The target was an anti-sigma factor antagonist from unclassified Spirochaetota.

Target sequence: MDITISNQTDDMAIVSISGKFTIEDVHPFKDKTGPLIKDTMKTILMNLGEMEYIDSSGIGALILLTNSSKNLNIDLIIYNIQKEIMNVFKIAYLDKFFHIVPAAELKKAFPDIHL

Starting nanobody (VHH), numbered sequentially along the chain: QVQLQESGGGLVQPGGSLRLSCAASGSIPGLNLVGWYRQAPGKQREPVAISLSAGNTIYAEPVKGRFTISRDNAQNKVYLQMNSLKPEDTAVYYCWLMFIPPDLSSWGQGTQVTVSS

All structures and outcomes here came from computational prediction, and none was measured in an assay.

The mutation L52V, in the binder's CDR2, scored above the starting design. Leu52 had rested against target Leu64, while the shorter Val52 kept that contact and also met target Gly60. Glycine leaves a shallow spot on a helix, which a compact, branched side chain may fit well. This variant became the parent sequence, the running best on which further mutations were made.

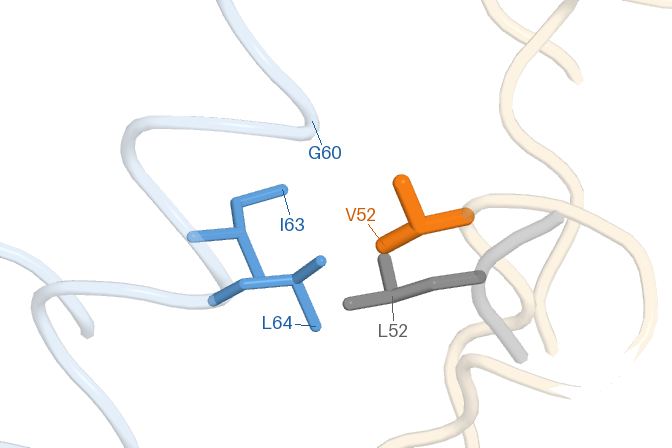
L52V beside target Gly60, Ile63 and Leu64, with the old side chain in gray, the new one in orange and target residues in blue. Dashes in these pictures mark polar contacts in a single prediction; the text counts only contacts that most of the models share.

With L33T, I100Y, L104D and S105M together, computed binding went down sharply. In the parent sequence, CDR1 Leu33 covered target Ser56, Ile59 and Gly60, whereas the three CDR3 residues touched the target lightly at most. Losing the leucine's nonpolar surface may have mattered, but the variant had no reliable pose and no mutation was isolated.

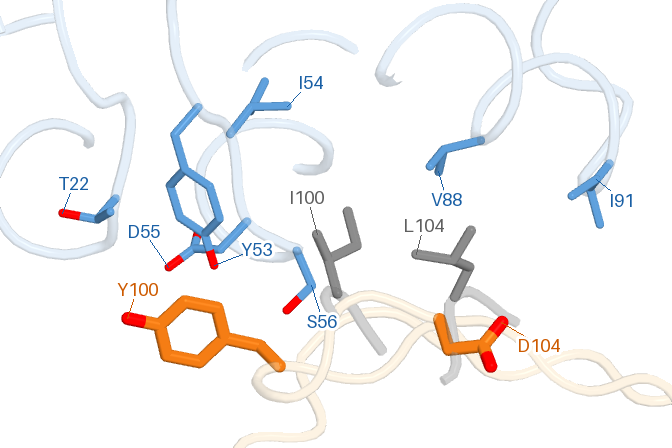
I100Y and L104D laid onto the parent's pose, with target residues including Tyr53, Asp55, Val88 and Ile91.

S105Q alone scored below the parent sequence. Ser105, in CDR3, had only grazed target Ile91. Glutamine is longer and also polar, but its placement in the complex was uncertain, so the contacts did not explain the decline.

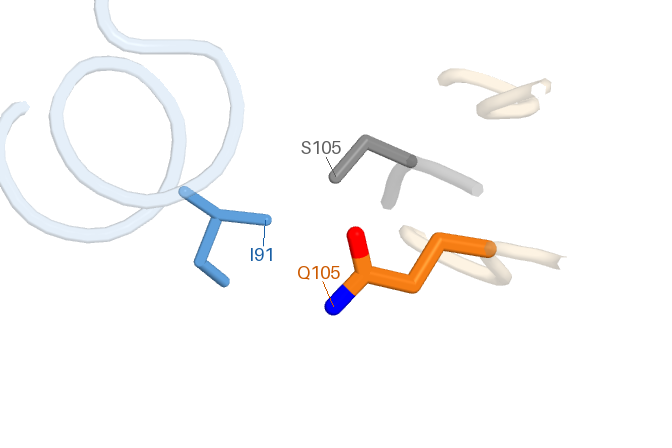
S105Q next to target Ile91.

D103L left computed binding essentially unchanged. In the parent sequence, CDR3 Asp103 had no consistent partner. Leu103 lay against target Ile54, Asp55, Ile59 and Val88, and binder Ile100 gained packing on target Ser56. Leucine seemed suited to this mostly hydrophobic patch, yet the added contacts brought no net benefit, and Asp103 was retained.

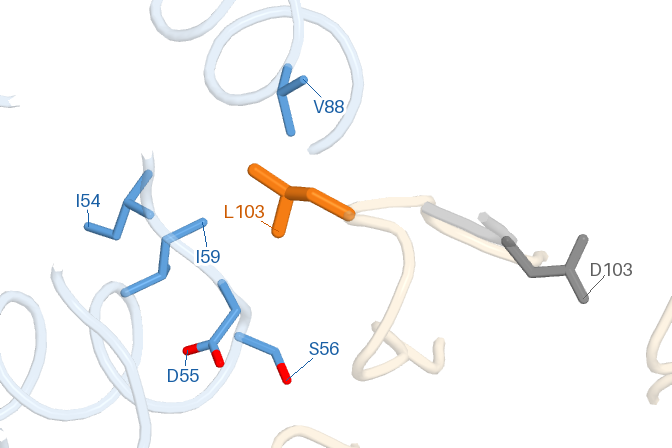
D103L with the old binder laid onto the new pose, near target Ile54, Asp55, Ser56, Ile59 and Val88.

The combination of L31Y, W96I, P101Y and L104W was predicted to destabilize the complex greatly. Binder Trp96 had packed against target Ala92 and binder Pro101 against target Tyr53, while neither leucine had a lasting contact. The variant could not be placed with confidence. Shrinking Trp96, removing a loop-stiffening proline and adding aromatic bulk were all possible causes.

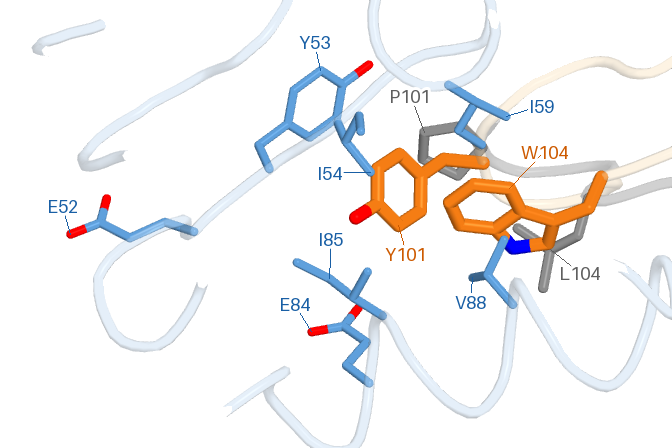
P101Y and L104W among target residues including Tyr53, Ile54, Ile85 and Val88.

A variant carrying L31F, V52H, M98V and I100Q scored far below the parent sequence. It altered two nonpolar contacts on one target helix, those of binder Val52 with Gly60 and Leu64 and of binder Met98 with Ile59. Disturbing both could have been costly, although no dependable pose was available to check this.

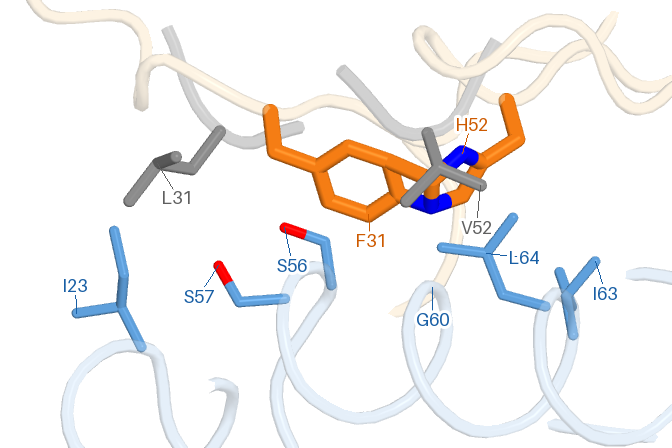
V52H and L31F with target residues including Ile23, Ser56, Gly60 and Leu64.

Computed binding fell steeply with L31F, L33F, M98L and S105I. Binder Leu33 and Met98 had both leaned on target Ile59, and the new contacts could not be assigned. Every replacement was hydrophobic, which suggested that nonpolar character was not enough without the appropriate shape.

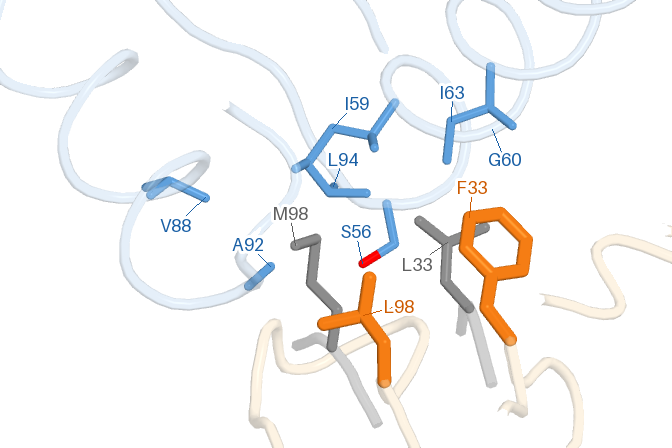
L33F and M98L with target residues including Ser56, Ile59, Gly60 and Ile63.

I58Q, in CDR2, was predicted to destabilize the complex. Ile58 had sat against target Ile63, Leu64 and Asn67. The variant's pose was uncertain, but a polar amide would plausibly cover this largely nonpolar stretch of helix less well than isoleucine.

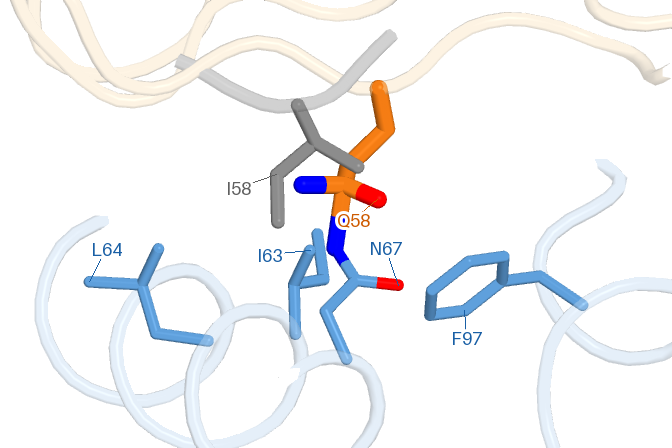
I58Q beside target Ile63, Leu64, Asn67 and Phe97.

Together, L31P, I50V, V52I and P101F scored far below the parent sequence. The CDR2 mutations were conservative, affecting Ile50, which had skimmed target Ile63, and Val52, over target Gly60 and Leu64. The others added a proline to CDR1 and removed one from CDR3, possibly reshaping both loops. Without a trustworthy pose, the cause remained open.

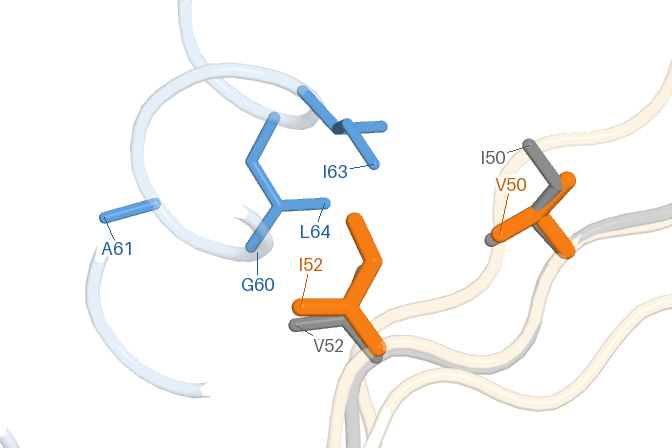
V52I and I50V laid onto the parent's pose, with target Gly60, Ala61, Ile63 and Leu64.

N56W sent computed binding down by a wide margin. Binder Asn56, in CDR2, had contacted target Leu64, and the tryptophan variant gave no well-defined complex. Although a neighboring leucine might seem to invite an aromatic ring, this site may prefer a slimmer, polar side chain.

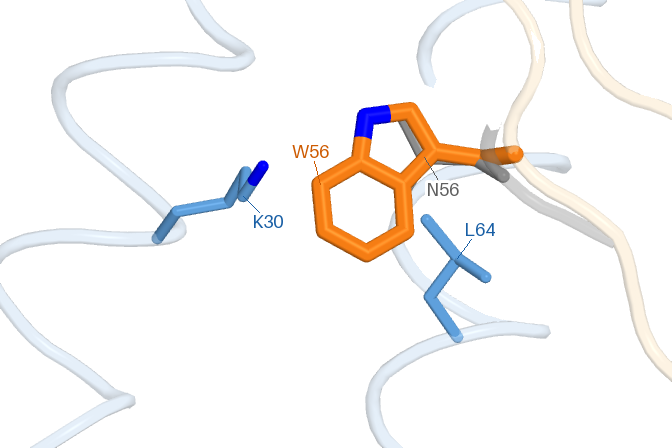
N56W laid onto the parent's pose, near target Lys30 and Leu64.

On its own, V52H scored below the parent sequence. Val52 had fitted against target Gly60 and Leu64, where a larger, more polar ring probably fitted less well, though its position was unresolved. The loss was smaller than in the earlier combination containing V52H, implying that the accompanying mutations had added to that decline.

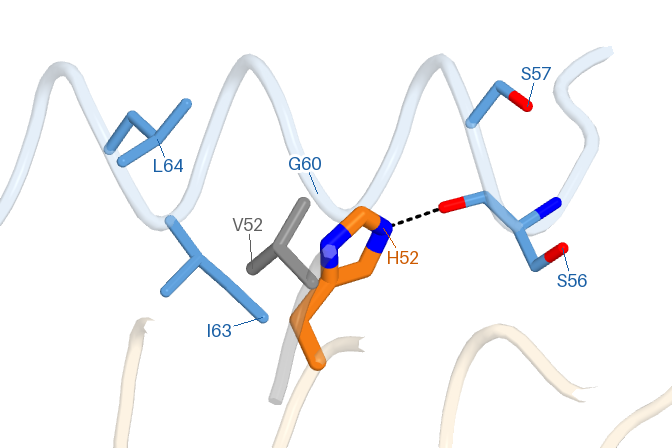
V52H with target Ser56, Ser57, Gly60, Ile63 and Leu64.

The combination of L31H, N56E, P102G and S105Q was predicted to stabilize the complex greatly. Binder His31 reached target Ile23, whereas Leu31 had lacked a regular partner. Binder Glu56 kept the contact with target Leu64 and added a salt bridge to target Lys30. In CDR3, Gly102 brushed target Tyr53, while Gln105 hydrogen-bonded to the backbone of target Val88 and packed against Ile91 and Ala92.

The charge pair and the hydrogen bond were both plausible contributors, but no single mutation could be credited. S105Q alone had been unfavorable, so any benefit from it appeared to depend on context. All four mutations joined L52V in the new parent sequence.

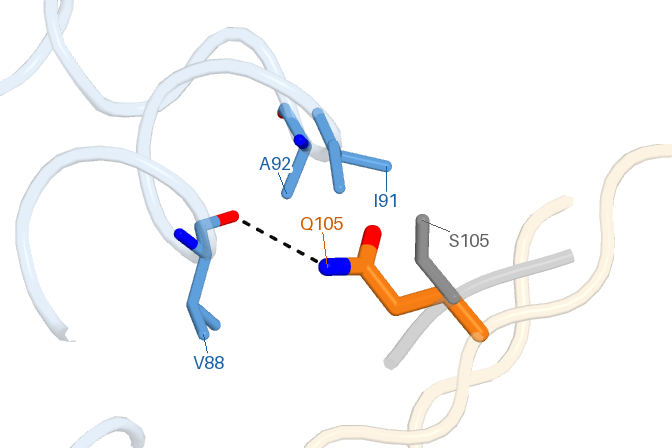
S105Q beside target Val88, Ile91 and Ala92.

With E56G, computed binding dropped sharply. Glycine gave up both the salt bridge to target Lys30 and the packing on Leu64, leaving a faint contact with target Ile63. The pose also moved: binder His31 left target Ile23 for Asp55 and Ser56, binder Leu33 lost target Ser56 and Ile59, and binder Pro47 met target Tyr93. Glu56 therefore seemed to help set the orientation of the whole nanobody.

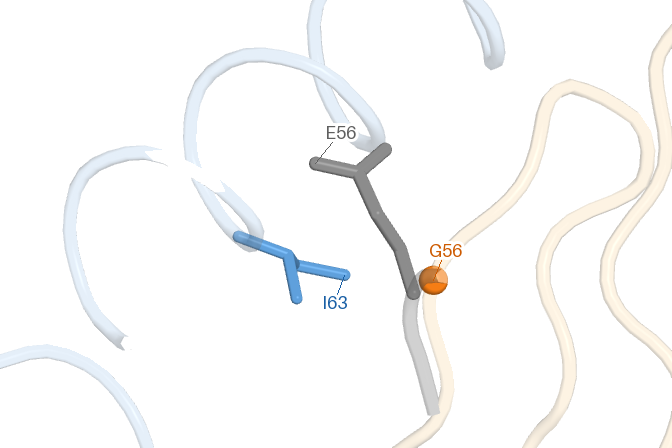
E56G with the old binder laid onto the new pose, near target Ile63.

A variant with P29S, H31N, A54E and F99I scored about level with the parent sequence. Binder Asn31 preserved the contact with target Ile23 and made a backbone hydrogen bond to target Ser56, against which binder Ile100 also packed. Binder positions 29 and 54 still had no persistent contact, and position 99 stayed marginal, which may explain the tolerance. These mutations were not carried forward.

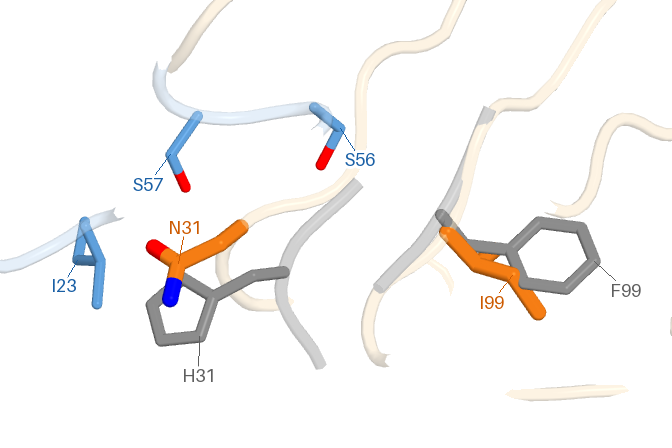
H31N and F99I with target Ile23, Ser56 and Ser57.

L33S was predicted to destabilize the complex. Binder Leu33 had spanned target Ser56, Ile59 and Gly60, but serine managed only a glancing contact with Ser56. The small polar side chain apparently left this part of the helix uncovered.

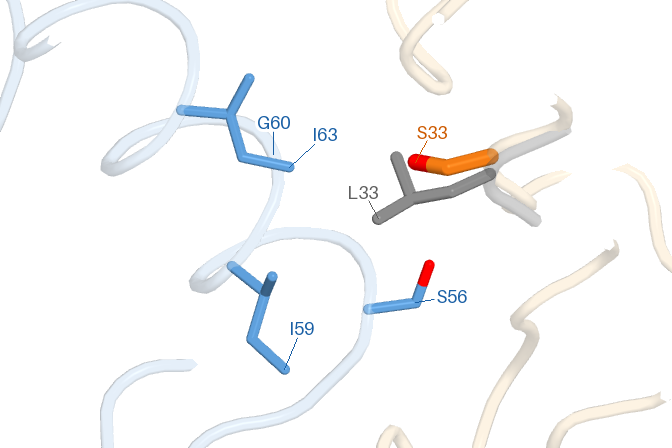
L33S facing target Ser56, Ile59, Gly60 and Ile63.

Computed binding went up with I100H, in CDR3. Ile100 had packed against target Asp55, whereas His100 only lightly touched Asp55 and Ser56. A polar ring may be a more suitable neighbor for an acid and a hydroxyl, but the contacts themselves did not account for the gain. The mutation was added to the parent sequence.

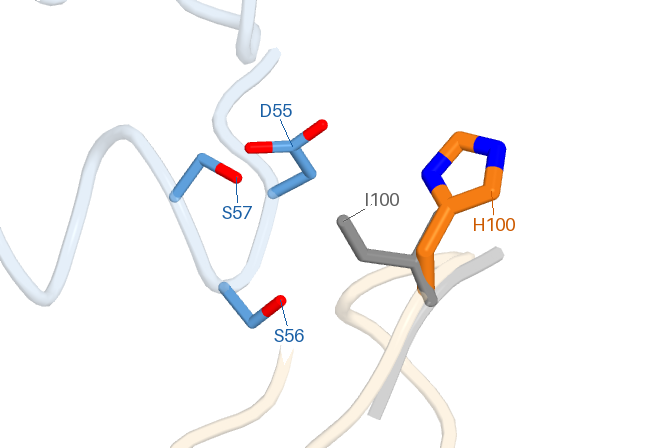
I100H near target Asp55, Ser56 and Ser57.

The L33V variant scored below this parent sequence. Valine lost the leucine's contact with target Ile59 and scarcely reached Ser56 and Gly60. Since both serine and the nonpolar valine fell short, binder position 33 seemed to need the length of leucine.

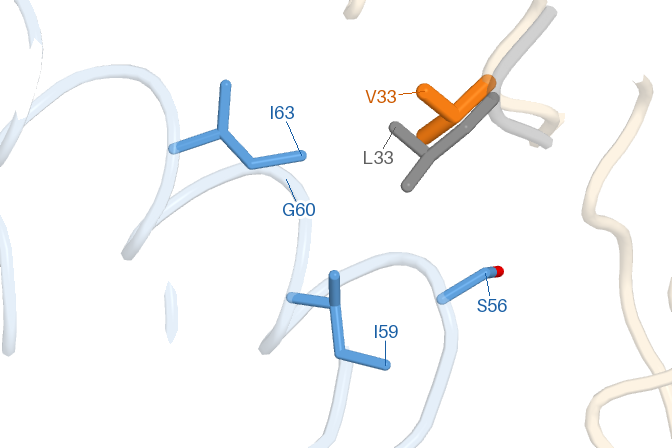
L33V facing target Ser56, Ile59, Gly60 and Ile63.

E56W was predicted to destabilize the complex severely. Binder Trp56 still lay against target Leu64, but the salt bridge to Lys30 was gone, and binder Ile58 exchanged target Ile63 and Phe97 for Leu64. Tryptophan had now fared much worse than both asparagine and glutamate, suggesting that its bulk carried a cost beyond the lost charge.

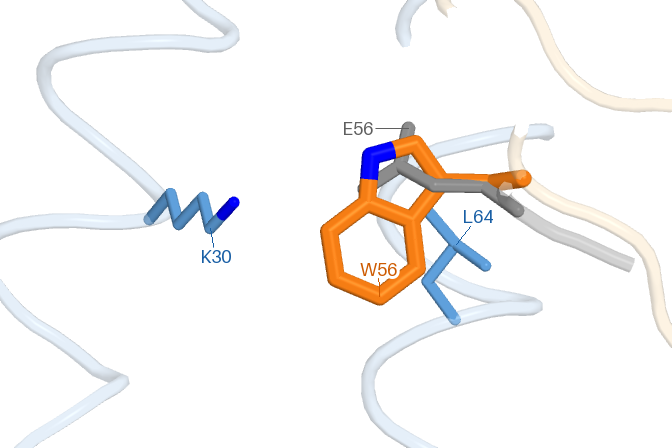
E56W beside target Lys30 and Leu64.

The best design overall carried L31H, L52V, N56E, I100H, P102G and S105Q. It scored far above the starting nanobody, and its interface was predicted with confidence.

Final sequence: QVQLQESGGGLVQPGGSLRLSCAASGSIPGHNLVGWYRQAPGKQREPVAISVSAGETIYAEPVKGRFTISRDNAQNKVYLQMNSLKPEDTAVYYCWLMFHPGDLQSWGQGTQVTVSS

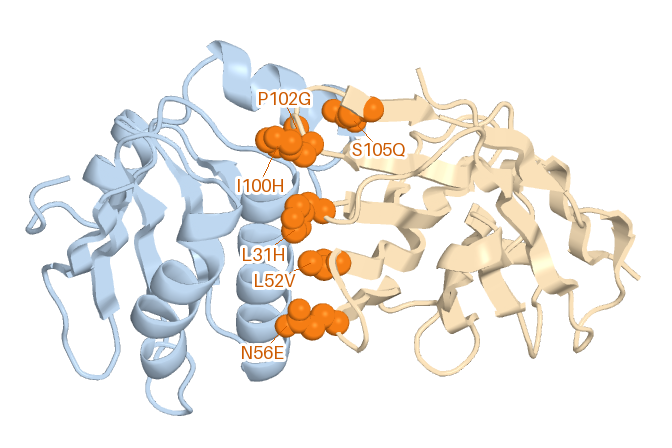
The whole final complex, with the target in pale blue, the binder in pale orange and the side chains that differ from the start as orange spheres.

Against this target, the predictions favored closely fitted nonpolar side chains along the helix running from Ser56 to Asn67. Binder position 33 did best with the reach of leucine over target Ile59 and Gly60, position 52 with a compact valine by Gly60 and Leu64, and position 58 with isoleucine against Ile63, Asn67 and nearby Phe97. Beside this patch, they favored glutamate at binder position 56, which could touch target Leu64 while pairing with Lys30. Binder Met98 also covered target Ser56 and Ile59, though it was never varied alone.

A second patch, around target Ala92 and Tyr93, was met in the model by the binder's aromatic Tyr37, Trp96 and Trp107. Binder Arg45 lay against target Tyr93, and binder Gln44 hydrogen-bonded to target Lys96. Binder Tyr37 and Gln105 added hydrogen bonds to the target backbone, although glutamine at 105 was favored only as part of a combination. At the rim, the predictions preferred histidine to isoleucine at binder position 100 and accepted histidine or asparagine at 31.

The predictions argued against shortening binder Leu33, placing histidine at 52 or glutamine at 58, and using glycine or tryptophan at 56. Every combination that introduced phenylalanine, tyrosine or tryptophan into the loops scored far lower, though those residues were not isolated as the cause. Extra hydrophobic contact at binder position 103 did not raise computed binding.